The target is the viral A-type inclusion protein from Marinoscillum, possibly a single domain of it.

Target sequence: MKKILLICLVLAAACSQTKKEDTKGLKDQVMEVHDAVMPKMGELRMTEKQLLAMADSVAGDTTAAARYRELAVAVSSANKSMMTWMHGFDPDFAGSEEEVKAYLEGQLKEIEEVKRLMLSSLEEGQKALN

Starting binder: EDLFELALRISPYRISPEVSEEERERMREIFLEAARAGGETTEELAERLRTDPDYRREVAEMIDAFMRVRGVPQ

Folding the sequences together gives this model.
């Protein structure tokens, strides 16, 4: 029966009209983390290119070249994790108040992990480029 | 015209008219900060936008993803 679809439509409308202080605050926290690290994507890309150039310049030293490429992979993977997170995040996630809160709490943990990967890979890559 | 406005003008990407002026300004500030962090001058980046289709696509994809997380319809 189509009663589930009608209930979902009503809940979506109700969610758009009601103010939910806890879930709005959580969404703001998620976006605050995202906005703080998003600008680092440019620096990560430059660092990746520099690491690959270093790997090519020391190709005769296979251990050093492998280390530069490993660091470049880590930086590239961190950038991809932000893109993947952005593609998967649903800023209009619909559900009960408890379901939306749980979703946003999970998303906050996920974007904090993306932040950790981006900042740590950037720091390690930049140290190697000294 | 700053680098954000140039990127929007010469790429196939469009910011939805439903985006508030405040959200558009926040996107601009984040974009410009990211661009400056890469170590290239504004003029060098503008030239890349004009001449490098791979770079234009990457910038367009980033802007699209950024609008999506803000709840702007695509």
């Amino acid at each position: 029966m189509k009663k589930i679809l009608l209930i979902c439509l009503v809940l979506a409308a109700a969610c758009s009209q009601t103010k939910k202080e806890d879930t709005k605050g959580l969404k703001d926290q998620v976006m605050e983390v995202h906005d703080a690290v998003m600008p680092k994507m440019g620096e990560l890309r430059m660092t990746e290119k520099q690491l690959l150039a270093m790997a090519d310049s020391v190709a005769g030293d296979t251990t050093a070249a492998a280390r530069y490429r490993e660091l470049a992979v880590a930086v590239s993977s961190a950038n991809k994790s932000m893109m993947t997170w952005m593609h998967g995040f649903d800023p209009d996630f619909a559900g009960s108040e408890e379901e939306v809160k749980a979703y946003l709490e999970g998303q906050l943990k996920e974007i904090e992990e993306v932040k950790r990967l981006m900042l740590s890979s950037l720091e390690e890559g930049q140290k190697a480029l000294n | 015209e700053d680098l954000f406005e140039l990127a929007l003008r010469i790429s196939p990407y469009r910011i939805s008219p439903e985006v508030s002026e405040e959200e558009r300004e926040r996107m601009r500030e984040i974009f410009l900060e990211a661009a400056r962090a890469g170590g290239e001058t504004t003029e060098e980046l503008a030239e890349r936008l004009r001449t490098d289709p791979d770079y234009r696509r990457e910038v367009a994809e980033m802007i699209d993803a950024f609008m999506r997380v803000r709840g702007v319809p695509q």

Nothing here is measured: the structures are predicted, and each effect on binding is a computational judgment of the modelled interface.

What happens when the binder receives F66L/V69R? The mutant is far less likely to bind, by the model, and is dropped. In the starting design, binder F66 lies against target H34 and M38, and binder V69 sits among target M31, M86 and F89. The mutant cannot be placed reliably on the target. Losing a ring or pushing a charge into this nonpolar patch could each be responsible.

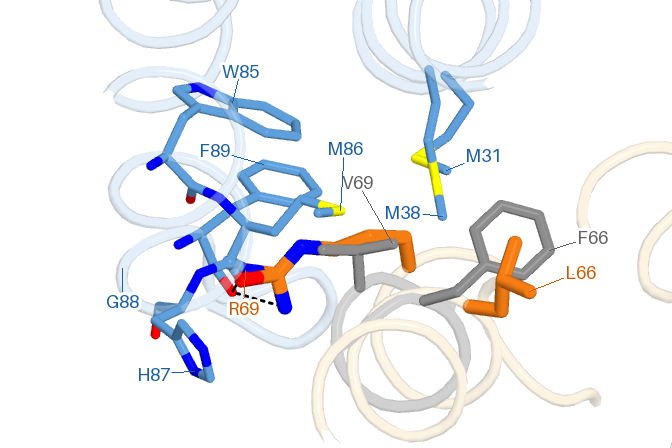
F66L/V69R near target M31, M38, M86 and F89, with old side chains gray, new ones orange and target residues blue. Each close-up shows one of several predicted models, with close polar atoms joined by dashes; the description keeps to bonds found in a majority of the models.

How does the starting design respond to I30K/A65E? The pair is computed to be strongly unfavorable and is discarded. Binder I30 normally covers target D35, M38 and P39, while binder A65 meets target M86. The mutant's position is too uncertain to read contacts from, but both substitutions put charges where nonpolar side chains touched the target, a plausible cost.

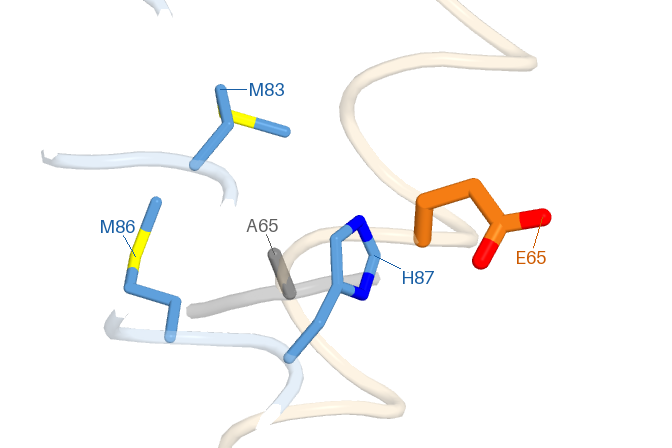
A65E, laid onto the earlier design's pose, beside target M83, M86 and H87.

Does M62E/R68K change the prediction? It is computed to be about neutral, so the starting design remains the parent sequence. Binder M62 touched target M38, whereas E62 meets target M83 and forms a salt bridge with R45. Binder K68 keeps hydrogen bonds to the target backbone at H87 and F89, though not at M86, and binder F66 loses target M38. The gains and losses may simply cancel.

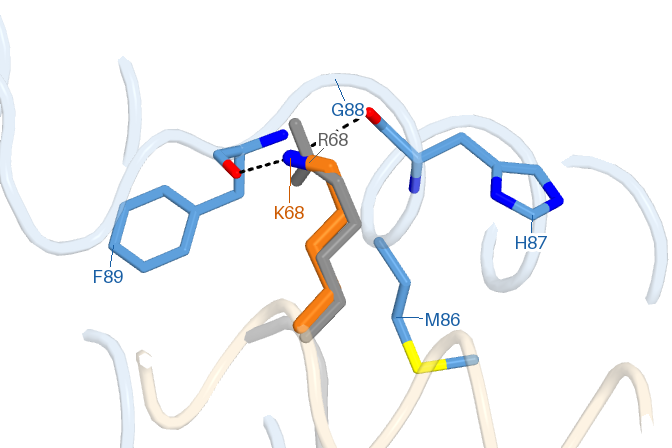
R68K beside target M86, H87, G88 and F89.

What does R68K do alone? This mutant is about as likely to bind as the parent sequence, by the model, and is not kept. The arginine donates hydrogen bonds to the backbone of target M86, H87 and F89, while the lysine only grazes target H87 and P91. Those bonds apparently contribute less than their neat geometry suggests.

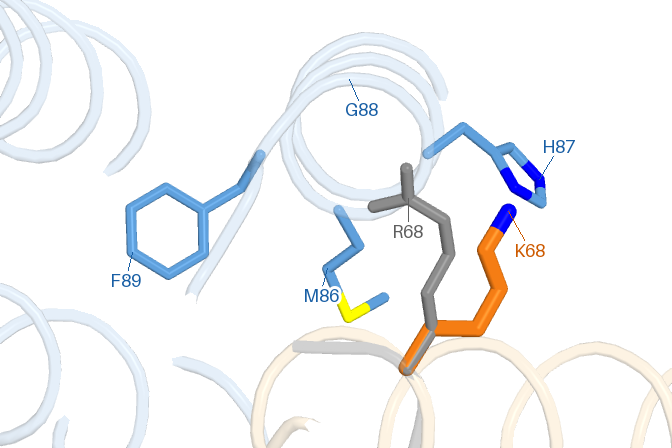
R68K alongside the target stretch from M86 to F89.

What comes of E61D/F66Y? The mutant is expected to be a stronger binder and becomes the parent sequence. Both positions keep their partners: binder 61 skims target M83, and the ring at binder 66 rests on target H34 and M38. Elsewhere, binder A34 trades target P39 for M38 and M41. Helix 2 of the binder may sit better against these methionines, though neither substitution can be credited alone.

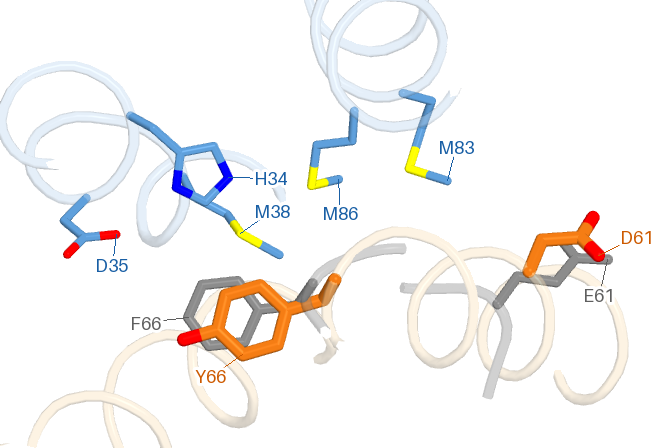
E61D/F66Y with target H34, D35, M38, M83 and M86.

How does D61S/R70H fare? It is disfavored by the calculation and set aside. Binder H70 still touches target M31, but offers target D35 a hydrogen bond where arginine made a salt bridge. Binder S61 stays marginal, and binder A34 slips from target M38 and M41 back to P39. A mostly neutral histidine is probably a poorer partner for aspartate, although the serine may share the blame.

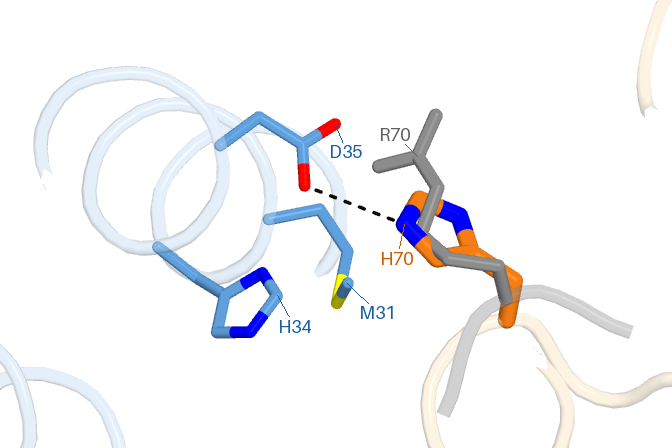
R70H next to target M31, H34 and D35.

What is the effect of E33A? The substitution is computed to be favorable and is carried forward. Alanine touches target P39 just as glutamate did, and the binder now also reaches target R45 through A37 and a backbone hydrogen bond from R36. Removing a long, charged side chain beside the proline seems to let the end of helix 2 approach more closely.

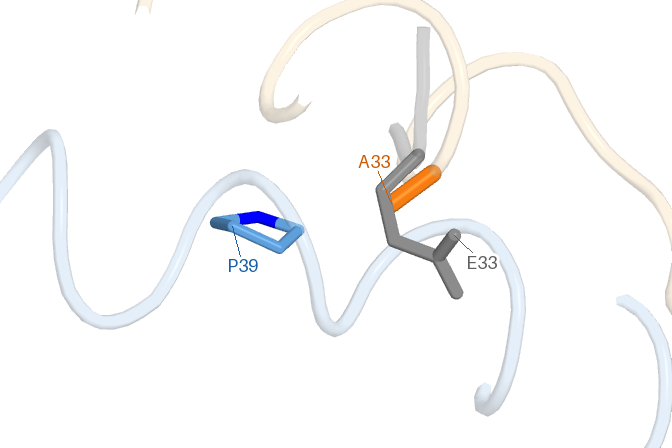
E33A against target P39.

What if the next mutant is I30A/A65G? It is expected to be a much weaker binder, and the parent sequence stands. Binder A30 no longer holds target D35, M38 or P39. Binder G65 gives up target M86 for a backbone hydrogen bond to H87, and binder A34 loses target M38, M41 and R45. Further hydrogen bonds form to target H87, but they apparently cannot replace the missing nonpolar contact.

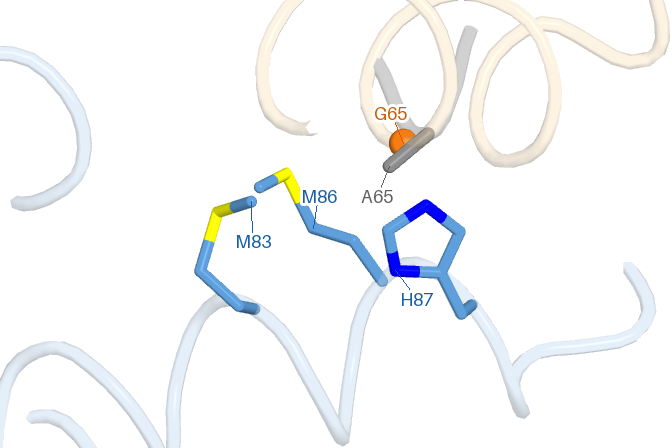
A65G near target M83, M86 and H87.

Where does A65S lead? The mutant is less likely to bind, by the model, so alanine stays. Serine keeps the contact with target M86 and adds a hydrogen bond to H87, while binder A37 loses target R45. Stripping water from a hydroxyl beside a methionine may cost more than the new bond returns.

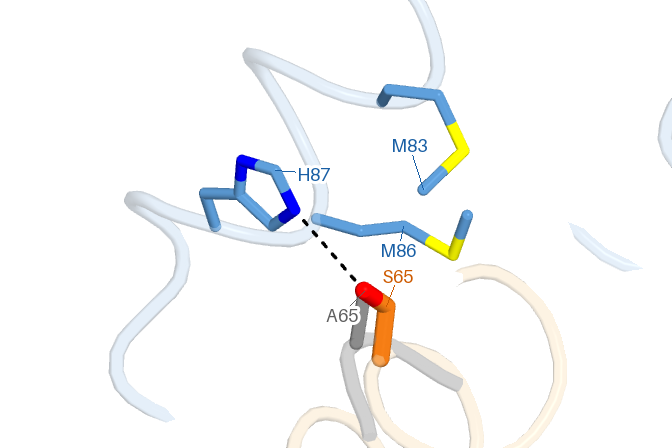
A65S with target M83, M86 and H87.

How is A33V/A35Y judged? It is heavily disfavored by the calculation and goes no further. Binder V33 still touches target P39, and binder Y35 leans on target R45 where A35 made a backbone hydrogen bond. Binder R36 and A37 also lose that arginine, and binder A34 loses target M41. The added bulk probably holds helix 2 away from the surface.

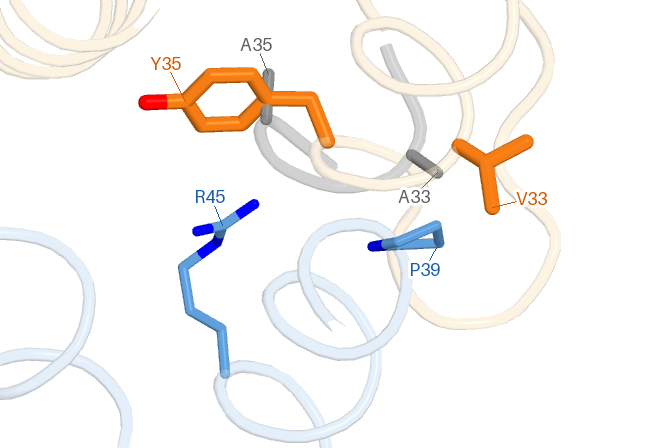
A33V/A35Y beside target P39 and R45.

What does G38P/M62L bring? The mutant is more likely to bind, by the model, and both substitutions join the parent sequence. In the binder's loop, G38 only brushed target M46, whereas P38 rests against target E43 and M46. Binder L62 keeps target M38 and adds M41. Binder R36 and A37 release target R45, with A37 moving to target M46. Fuller coverage of the methionines is a likely explanation, with the credit undivided.

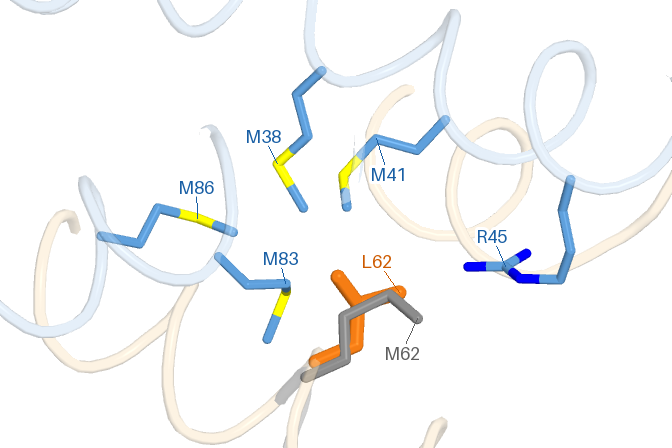
M62L among target M38, M41, R45, M83 and M86.

What follows from I30Y/R68L? This pair is computed to be very unfavorable and is left behind. Binder Y30 hydrogen-bonds to target D35 and touches M38, but loses P39. Binder L68 keeps contact with target H87 without arginine's hydrogen bonds. Binder Y66 also comes away from target H34 and M38, suggesting that the large ring at 30 may disturb the neighboring helix.

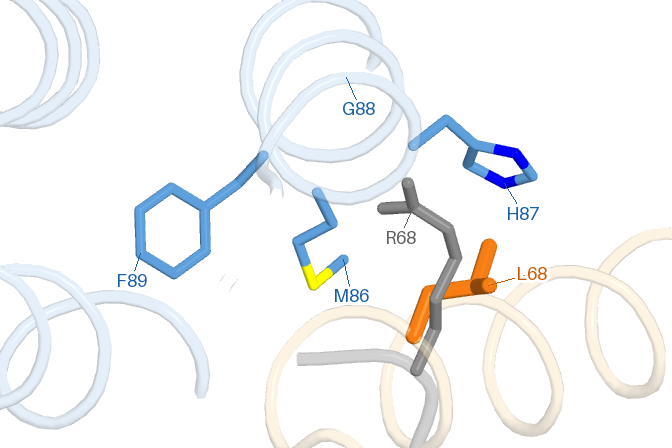
R68L near target M86, H87, G88 and F89.

How does the model treat A33G/I63L? The mutant is favored by the calculation and becomes the parent sequence. Binder G33 exchanges contact with target P39 for a hydrogen bond between its backbone and that of target G42, an approach that glycine's lack of a side chain may permit. Binder 63 has no lasting target partner before or after, though it could act indirectly. Binder V69 gains target W85, while binder E58 loses its salt bridge to target R45 and binder R68 its bonds to target M86 and F89.

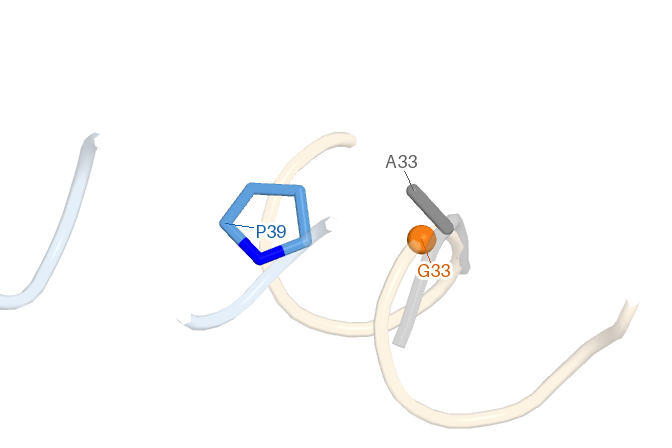
A33G beside target P39.

What about G33S/A65E? The mutant is expected to be a weaker binder and is not adopted. Binder S33 retains the bond to target G42 and touches P39. Binder E65 spreads over target M83, M86 and H87, hydrogen-bonding to the histidine. Binder E58 and R68 recover their earlier bonds, but V69 loses target W85. The contacts alone do not explain the decline; burying a charge beside methionines might.

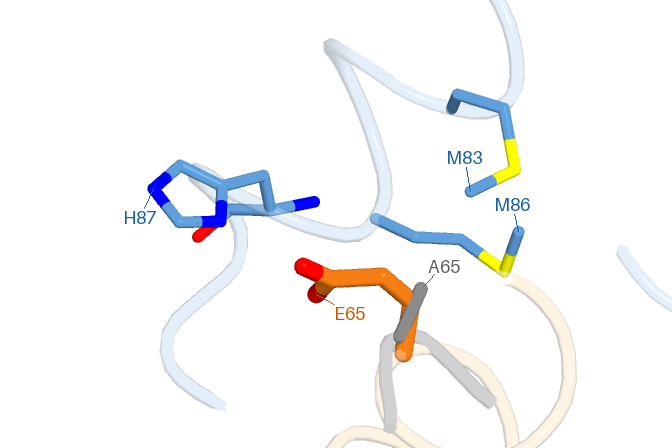
A65E among target M83, M86 and H87.

Which way does P38L/R68A go? It is computed to be unfavorable, leaving the parent sequence unchanged. Binder L38 keeps target M46 but loses E43, and binder A68 forfeits the hydrogen bond to target H87, merely skimming P91. A floppier loop, the much shorter side chain at 68, or both could account for this.

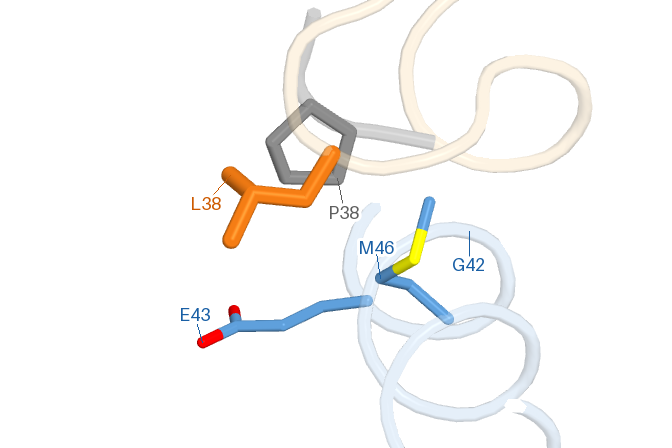
P38L near target G42, E43 and M46.

What results from R26E/L62V? The mutant is less likely to bind, by the model, and is passed over. Binder R26 formed a salt bridge with target D35, whereas the like-charged glutamate finds no stable partner. Binder V62 touches target M83 instead of M38 and M41, and binder A35 loses its backbone bond to target R45. New contacts from binder Y55 and E58 to that arginine apparently do not compensate.

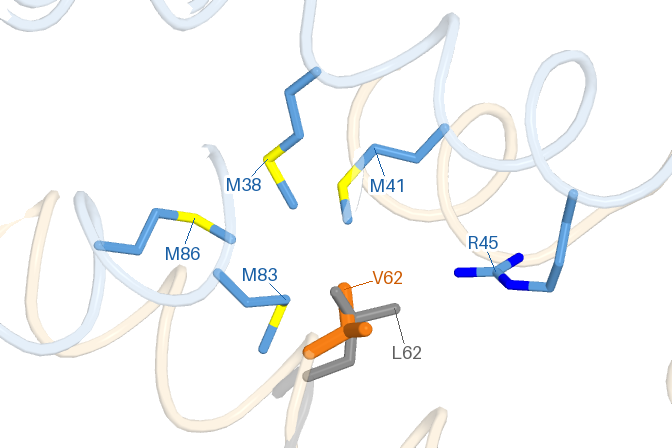
L62V with target M38, M41, R45, M83 and M86.

The best design overall carries E33G/G38P/E61D/M62L/I63L/F66Y. It is expected to be a much stronger binder than the starting design, and its interface is predicted with confidence.

Final binder: EDLFELALRISPYRISPEVSEEERERMREIFLGAARAPGETTEELAERLRTDPDYRREVADLLDAYMRVRGVPQ

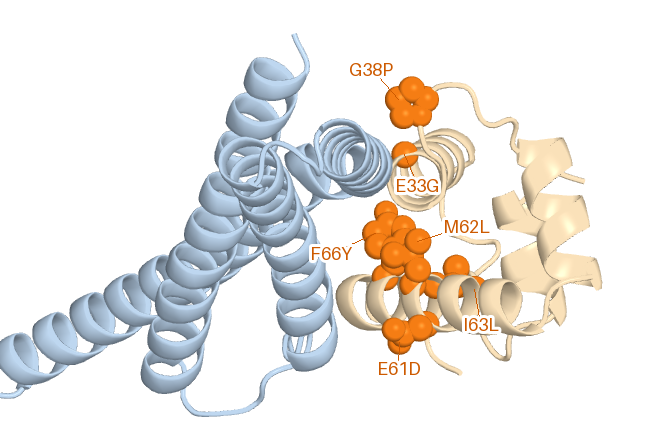
The final complex, with the target pale blue, the binder pale orange and side chains that differ from the start as orange spheres.

The predictions favor a binder that covers this target's methionine-rich surface with closely fitted, largely nonpolar side chains. Binder I30, A34, L62 and Y66 gather around target M38, binder A65 and V69 cover target M86, and binder A37 and P38 reach target M46. Alanine beats serine at binder 65 and glutamate at 33 in single substitutions. Most other preferences, including glycine at 33, are inferred from pairs.

Among polar contacts, the predictions favor binder R26 and R70 facing target D35, and a helix 2 backbone close enough to bond with target G42 and R45. Binder 68 accepts arginine or lysine, at least in the starting design.

They argue against bulk at binder 33 and 35, replacing I30, a polar side chain at 65, a charge at 69 together with loss of the ring at 66, and removing the positive charges near target D35. An extra hydrogen bond to target H87 is not, by itself, a sign of better predicted binding.